Scientist: The target is a BLUF domain-containing protein from Bacteria, and a small designed protein of 69 residues is the binder.
Target sequence: MFLVRLIYASTVGESFKPSDIESILYSARKNNKQQGITGMLCFNSRYFLQCLEGSRSAVNDCFSKIQTDTRHKSIMLLSYTEIAHRAFSSWEMGYVSEQAITKRSVLQFSTKDAFDPYSMLGDSALSLLADFRQLAE
Starting binder, the first baseline: QLLFVVDINDPQGIAMARAAEEAYLEGLSADEIIERLRRKFPSPEGQAKIDRVADRLRRGEAVNLSAPR

Predicted structure:
């Protein structure tokens, strides 16, 4: 069984309501737990940036359902890679600094125009999500 | 714009982030958002999450609503 990490960006439309976030994630959340999918979601009123980790089949099925949800659009796959271990396991909440992820100032994300996930390299998106995990500490 | 971060397996964190975004889009101040979250999520776990993010929310910084204690 292959463990993979998928990172994608998407855009919510003007008719999108914050309640739709739960609806999009509720179906995936229900299956994620049963299929061993972990990850993180970063969002604002316009953009999603989401990471999914799990088996190849589980992640592919989850992403297929996400792609068919009409409440967001312009889905762009930023990264899809085989991985040796998870970065975003809820039990471990692992520290990823040992994987050569460079620290960055997370305060820069408070600026009005800082967040544009479509322009991010996949490795940069992973680094950003890892930095966001550290905000909890 | 406020940036919210959640673990995809944390339904409480997702619900809190949704409520915070709704309040933000209504034009509420950070303190008003925090007060609404405290009313809507009265459990000890919810209050602990709010306590951890309140200062970042007031500063307009990214907040992680799935942070451990």
């Amino acid at each position: 069984m292959f463990l993979v990490r998928l990172i994608y960006a998407s855009t919510v439309g003007e008719s999108f309501k914050p309640s739709d976030i739960e609806s999009i994630l509720y179906s995936a959340r229900k299956n994620n737990k049963q299929q061993g999918i972990t990850g993180m979601l970063c969002f604002n009123s316009r953009y999603f940036l989401q990471c999914l980790e799990g088996s190849r089949s589980a992640v592919n099925d989850c992403f297929s359902k996400i792609q068919t949800d009409t409440r967001h659009k312009s889905i762009m796959l930023l990264s899809y890679t085989e991985i040796a271990h998870r970065a975003f396991s809820s039990w471990e909440m692992g520290y990823v600094s040992e994987q050569a992820i460079t620290k960055r100032s997370v305060l820069q994300f408070s600026t009005k125009d800082a967040f544009d996930p479509y322009s991010m390299l996949g490795d940069s998106a992973l680094s950003l999500l890892a930095d966001f995990r550290q905000l909890a500490e | 714009q406020l940036l919210f971060v959640v673990d995809i397996n944390d339904p409480q964190g997702i619900a809190m982030a949704r409520a915070a975004e709704e309040a933000y889009l209504e034009g509420l101040s950070a303190d008003e958002i925090i007060e609404r979250l405290r009313r809507k999520f009265p459990s000890p776990e919810g209050q602990a999450k709010i306590d951890r993010v309140a200062d970042r929310l007031r500063r307009g910084e990214a907040v992680n609503l799935s942070a451990p204690r």
Every structure and every verdict on binding here is computed, the verdicts coming from a predicted interface score, and none of it is measured.

Scientist: The first trial is N to K at position 64 of the binder. N64 sits in a loop, and its side chain hydrogen-bonds to the backbone of the target's F132. Could the edit give the binder a tighter hold on the target?

Colleague: No, a much looser hold is predicted, so the baseline stays. The model finds no reliable placement for K64, so its contacts can't be read. Lysine is longer and charged, and probably can't replace the compact, neutral amide.

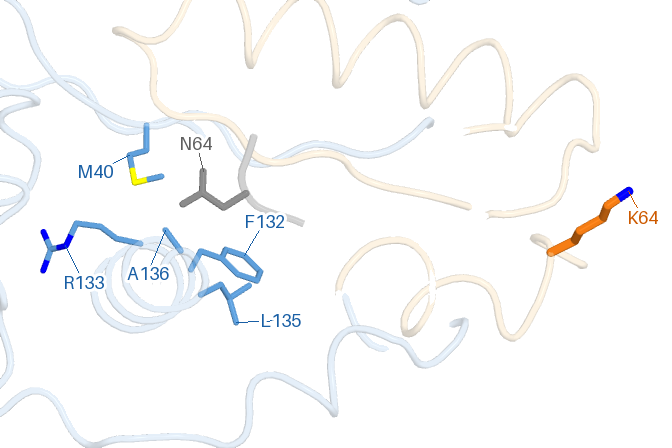
N to K at position 64, laid onto the earlier design's pose, near the target's F132, R133 and L135; the old side chain is gray, the new one orange and the target's residues blue. Dashes in these pictures mark polar contacts in a single prediction; a bond that most other predictions lack is treated as absent in the text.

Scientist: Next is N to V at position 9, also in a loop. The N9 side chain hydrogen-bonds to the backbone of the target's I37. Tag the variant: better, worse or tie?

Colleague: Worse, and by a wide predicted margin; the baseline is unchanged. V9 has no dependable modelled position. Valine's side chain can't hydrogen-bond, so the link to I37 is likely lost.

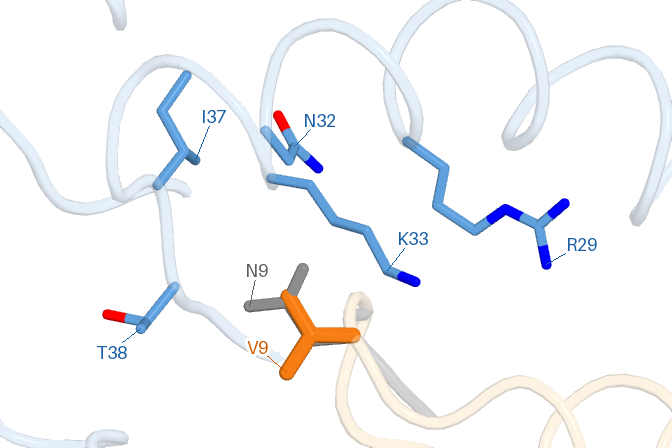
N to V at position 9, with the target's R29, I37 and T38.

Scientist: Now L to N at position 3, on the binder's first strand. L3 lies against the target's C42, N44, F109, F115 and F132. Does the variant retain less affinity for the target than the baseline?

Colleague: Yes, far less is predicted, and L3 stays. The model can't place N3 with any confidence. A polar side chain is probably a poor match for a pocket with three phenylalanines.

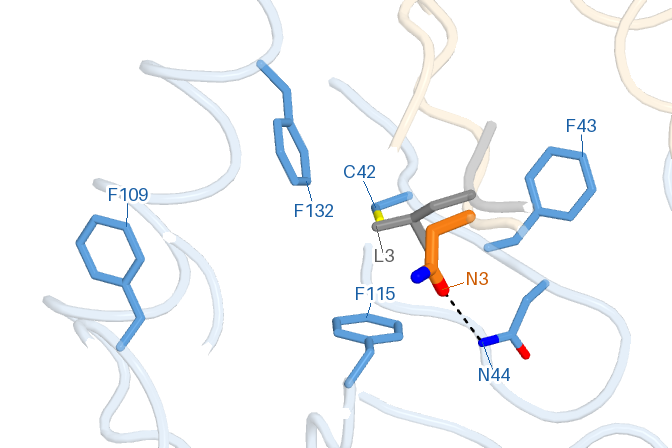
L to N at position 3, with the target's C42, N44, F109, F115 and F132.

Scientist: The next edit is E to A at position 21, on the first helix. E21 rests on the target's P18 and S45. Is it correct to say that this variant outperforms the baseline in binding the target?

Colleague: Incorrect; it is predicted to underperform badly, so E21 is kept. No trustworthy contacts emerge for A21. Alanine is short and has no polar group, so it likely gives up much of what glutamate reaches.

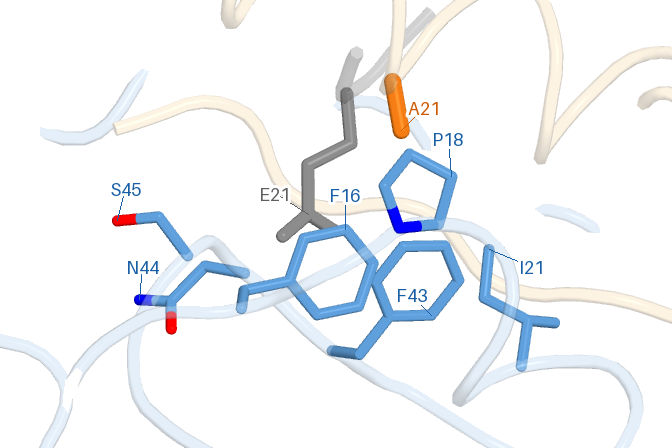
E to A at position 21, with the target's P18, F43, N44 and S45.

Scientist: Then I to V at position 8, a loop residue. I8 covers the target's T38, G39 and M40, and its backbone pairs with G39's backbone through a hydrogen bond. Is this a worse binder than the baseline?

Colleague: Yes, it is expected to bind much worse, and the baseline holds. The pose around V8 is too uncertain to interpret. Valine is slightly smaller, so it may fill the site less well, though that seems a thin explanation for so large a drop.

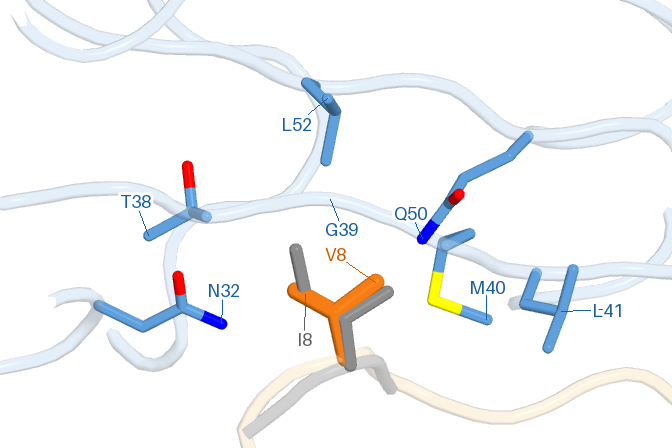
I to V at position 8, with the target's T38, G39, M40 and L41.

Scientist: Back to position 64, this time N to D. The residue being replaced is the same N64, bonded to the backbone of the target's F132. Is the variant predicted to be the better binder?

Colleague: No, it is predicted to be much worse, and N64 remains. D64 gets no dependable placement. Aspartate is close to asparagine in size but carries a negative charge, so size alone doesn't seem to be enough; the neutral amide appears to matter.

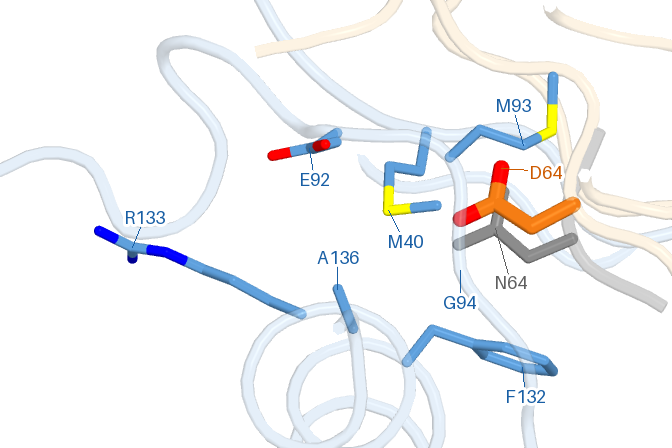
N to D at position 64, with the target's M93, F132 and R133.

Scientist: Position 8 again, now I to P. The baseline still has I8 against the target's T38, G39 and M40, with the backbone pairing to G39. Could proline give a tighter hold?

Colleague: No, the predicted hold is far looser, and I8 stays. The model offers no convincing contacts for P8. Proline stiffens the backbone and lacks a backbone N–H, which may upset the pairing with G39.

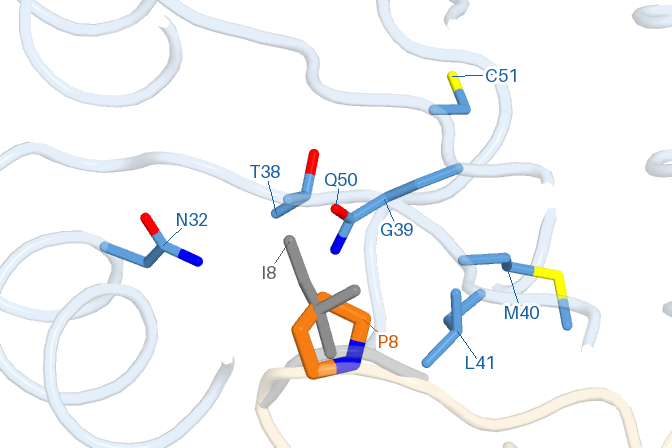
I to P at position 8, laid onto the earlier design's pose, with the target's T38, G39 and M40.

Scientist: The next trial is E to G at position 22 on the first helix. The binder's E22 touches the target's P18. Better, worse or tie?

Colleague: Worse, by a plain predicted margin rather than a huge one; the baseline stands. G22 has no lasting contact with the target. Its neighbors suffer too: the binder's R18 and E21 both leave the target's P18, and E21 also leaves S45. Glycine has no side chain and tends to loosen helices, which could explain both effects.

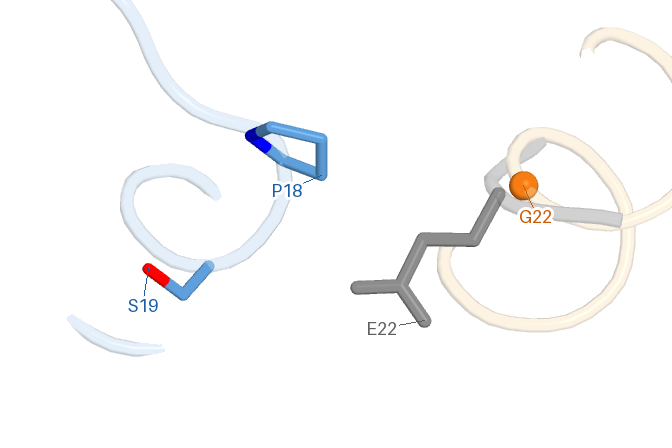
E to G at position 22, with the target's P18 and S19.

Scientist: Now D to A at position 7, on the first strand. D7 makes only slight contact with the target's G39, M40 and F88. Does the variant retain less affinity than the baseline?

Colleague: Yes, much less by prediction, so D7 is kept. A7 can't be placed reliably. The edit removes a negative charge, but such light contacts don't explain a loss this large.

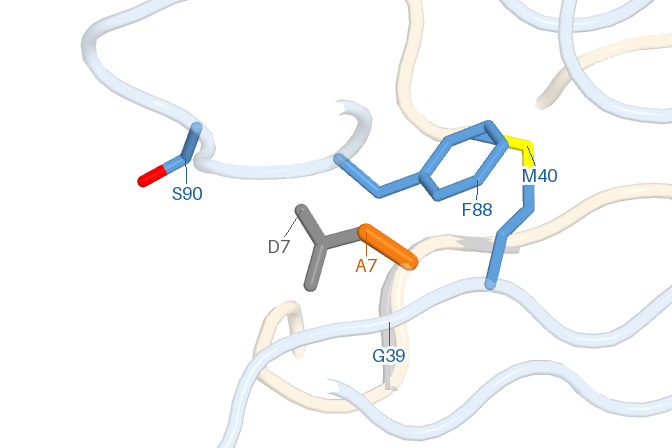
D to A at position 7, with the target's G39, M40 and F88.

Scientist: Next, E to L at position 61, in a loop. E61 only grazes the target's L107 and S110. Is it correct to say that the variant outperforms the baseline?

Colleague: Incorrect; it is predicted to underperform, plainly but not drastically, and E61 stays. L61 keeps a faint touch on S110 and loses the one on L107. Contacts this weak leave the result largely unexplained.

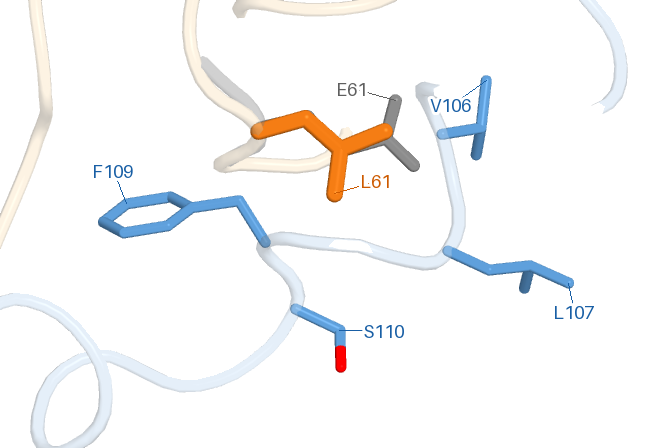
E to L at position 61, with the target's L107, F109 and S110.

Scientist: Then A to Y at position 62, the neighboring loop residue. A62 sits against the target's F132. Is the variant a worse binder than the baseline?

Colleague: Yes, much worse according to the model, and A62 is retained. Y62 has no settled position. Tyrosine is far bulkier than alanine, so crowding near F132 is a reasonable guess.

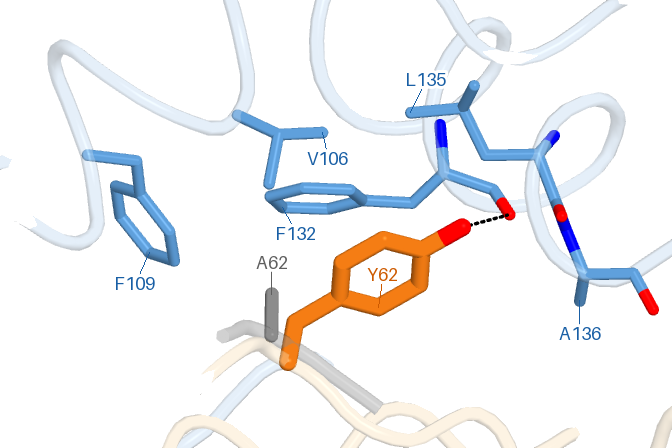
A to Y at position 62, with the target's F109, F132 and L135.

Scientist: Position 64 once more, with N to Q. N64 still bonds to the backbone of the target's F132, and glutamine carries the same amide. Is this predicted to be the better binder?

Colleague: No, it is predicted to be far worse, and the baseline keeps N64. Q64's contacts can't be read with confidence. Glutamine is one carbon longer, so the amide probably has to sit at asparagine's reach.

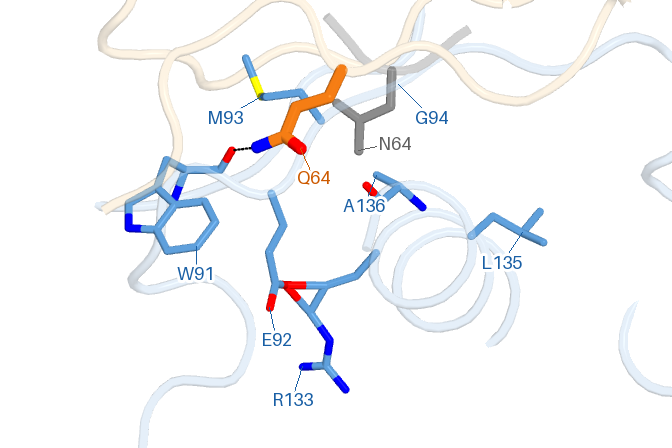
N to Q at position 64, with the target's M93, R133 and L135.

Scientist: Position 9 returns with N to E. N9 holds the backbone of the target's I37 through its side chain, and glutamate is polar as well. Could it tighten the hold?

Colleague: No, a much looser hold is predicted, so N9 stays. The model has no firm location for E9. Glutamate is longer and negatively charged, so polarity alone seems not to satisfy this spot.

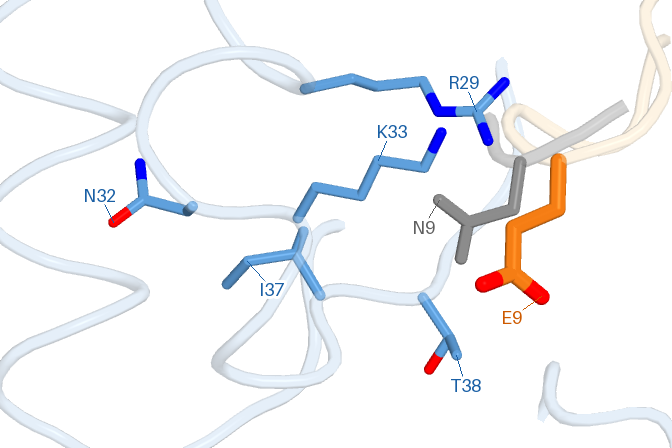
N to E at position 9, with the target's R29, I37 and T38.

Scientist: Now F to W at position 4, on the first strand. F4 lies on the target's F43, and their backbones share a hydrogen bond. Better, worse or tie?

Colleague: Better, by a plain predicted margin, so the variant with W4 becomes the baseline. W4 keeps both the backbone bond and the contact with F43. Tryptophan's larger aromatic surface may cover F43 more fully.

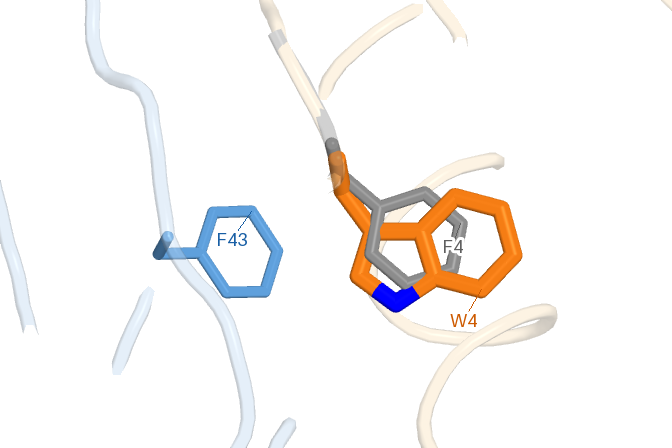
F to W at position 4, with the target's F43.

Scientist: On that new baseline, the edit is A to F at position 62. A62 touches the target's F132. Does this variant retain less affinity than the baseline?

Colleague: Yes, far less is predicted, and the baseline keeps W4 and A62. Here F62 can be seen, still against F132. The binder's V5 gains the target's M40, while E21 loses F43. Touching F132 is evidently not enough; as with tyrosine, the added bulk is the likely problem.

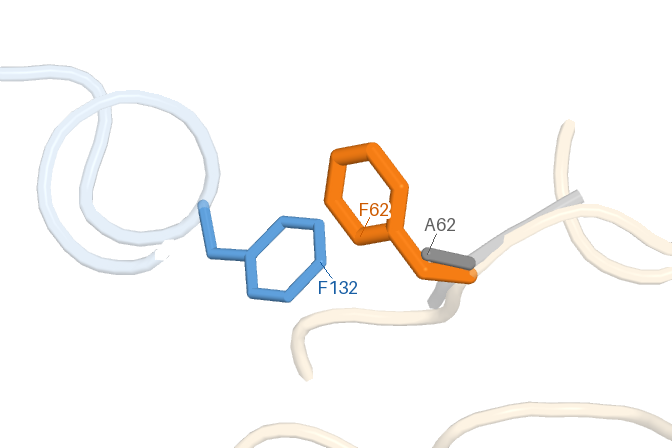
A to F at position 62, with the target's F132.

Scientist: Next is R to A at position 18, on the first helix. The binder's R18 lies along the target's P18, S19 and E22, and forms a salt bridge with that E22. Is it correct to say that the variant outperforms the baseline?

Colleague: Correct; it is predicted to outperform it, by a plain margin, and A18 is carried forward alongside W4. A18 touches only the target's P18, so the salt bridge is gone. The contacts don't explain the gain; at most, they suggest that the bridge was contributing little.

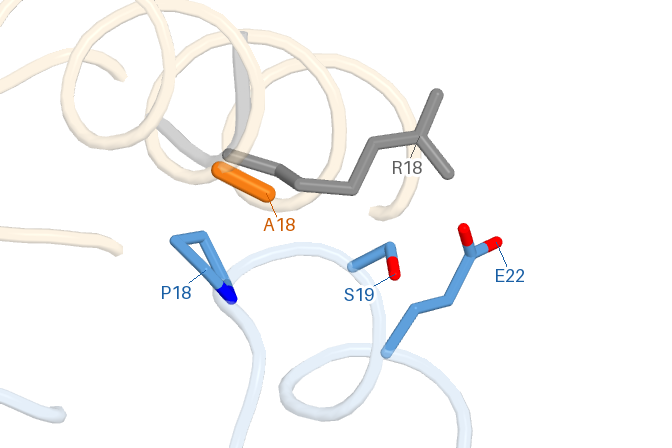
R to A at position 18, with the target's P18, S19 and E22.

Scientist: So which design is the overall best?

Colleague: The one combining F to W at position 4 with R to A at position 18. It is predicted to be far better than the starting design.
Best design: QLLWVVDINDPQGIAMAAAAEEAYLEGLSADEIIERLRRKFPSPEGQAKIDRVADRLRRGEAVNLSAPR

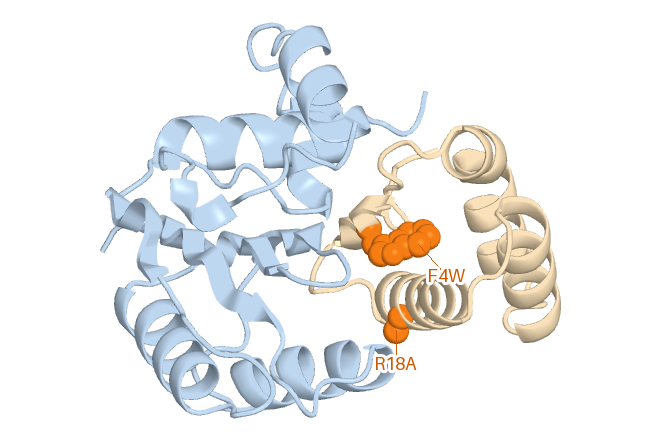
The whole final complex, with the target in pale blue, the binder in pale orange and the side chains that differ from the start as orange spheres.

Scientist: What does this target want from a binder?

Colleague: The predictions favor a greasy first strand. L3 fits among the target's C42, N44, F115 and F132, where asparagine fails. At position 4 a large aromatic suits F43, with tryptophan preferred to phenylalanine. V5 and V6 line the same strand, but no edit tests them.

The loop after it is exacting. Position 8 favors isoleucine over valine or proline, and position 9 favors asparagine over valine or glutamate. In the final model both also contact the target's R29, though nothing shows which edit brought that about.

On the first helix, the target's P18 is the common landing point. The predictions favor keeping glutamate at 21 and 22, where alanine and glycine respectively do worse, and a small alanine at 18 rather than arginine. I14 and L25 add nonpolar contacts there, also untested.

Near the target's F132, the predictions call for a small residue at 62, with no bulky aromatics, and asparagine at 64, since lysine, aspartate and glutamine all fail.

Two cautions remain. D7 and E61 are best left alone by these predictions, even though their contacts don't say why. And a visible contact isn't proof of value: F62 keeps its contact and is predicted to do far worse, while A18 gives up a salt bridge and is predicted to do better.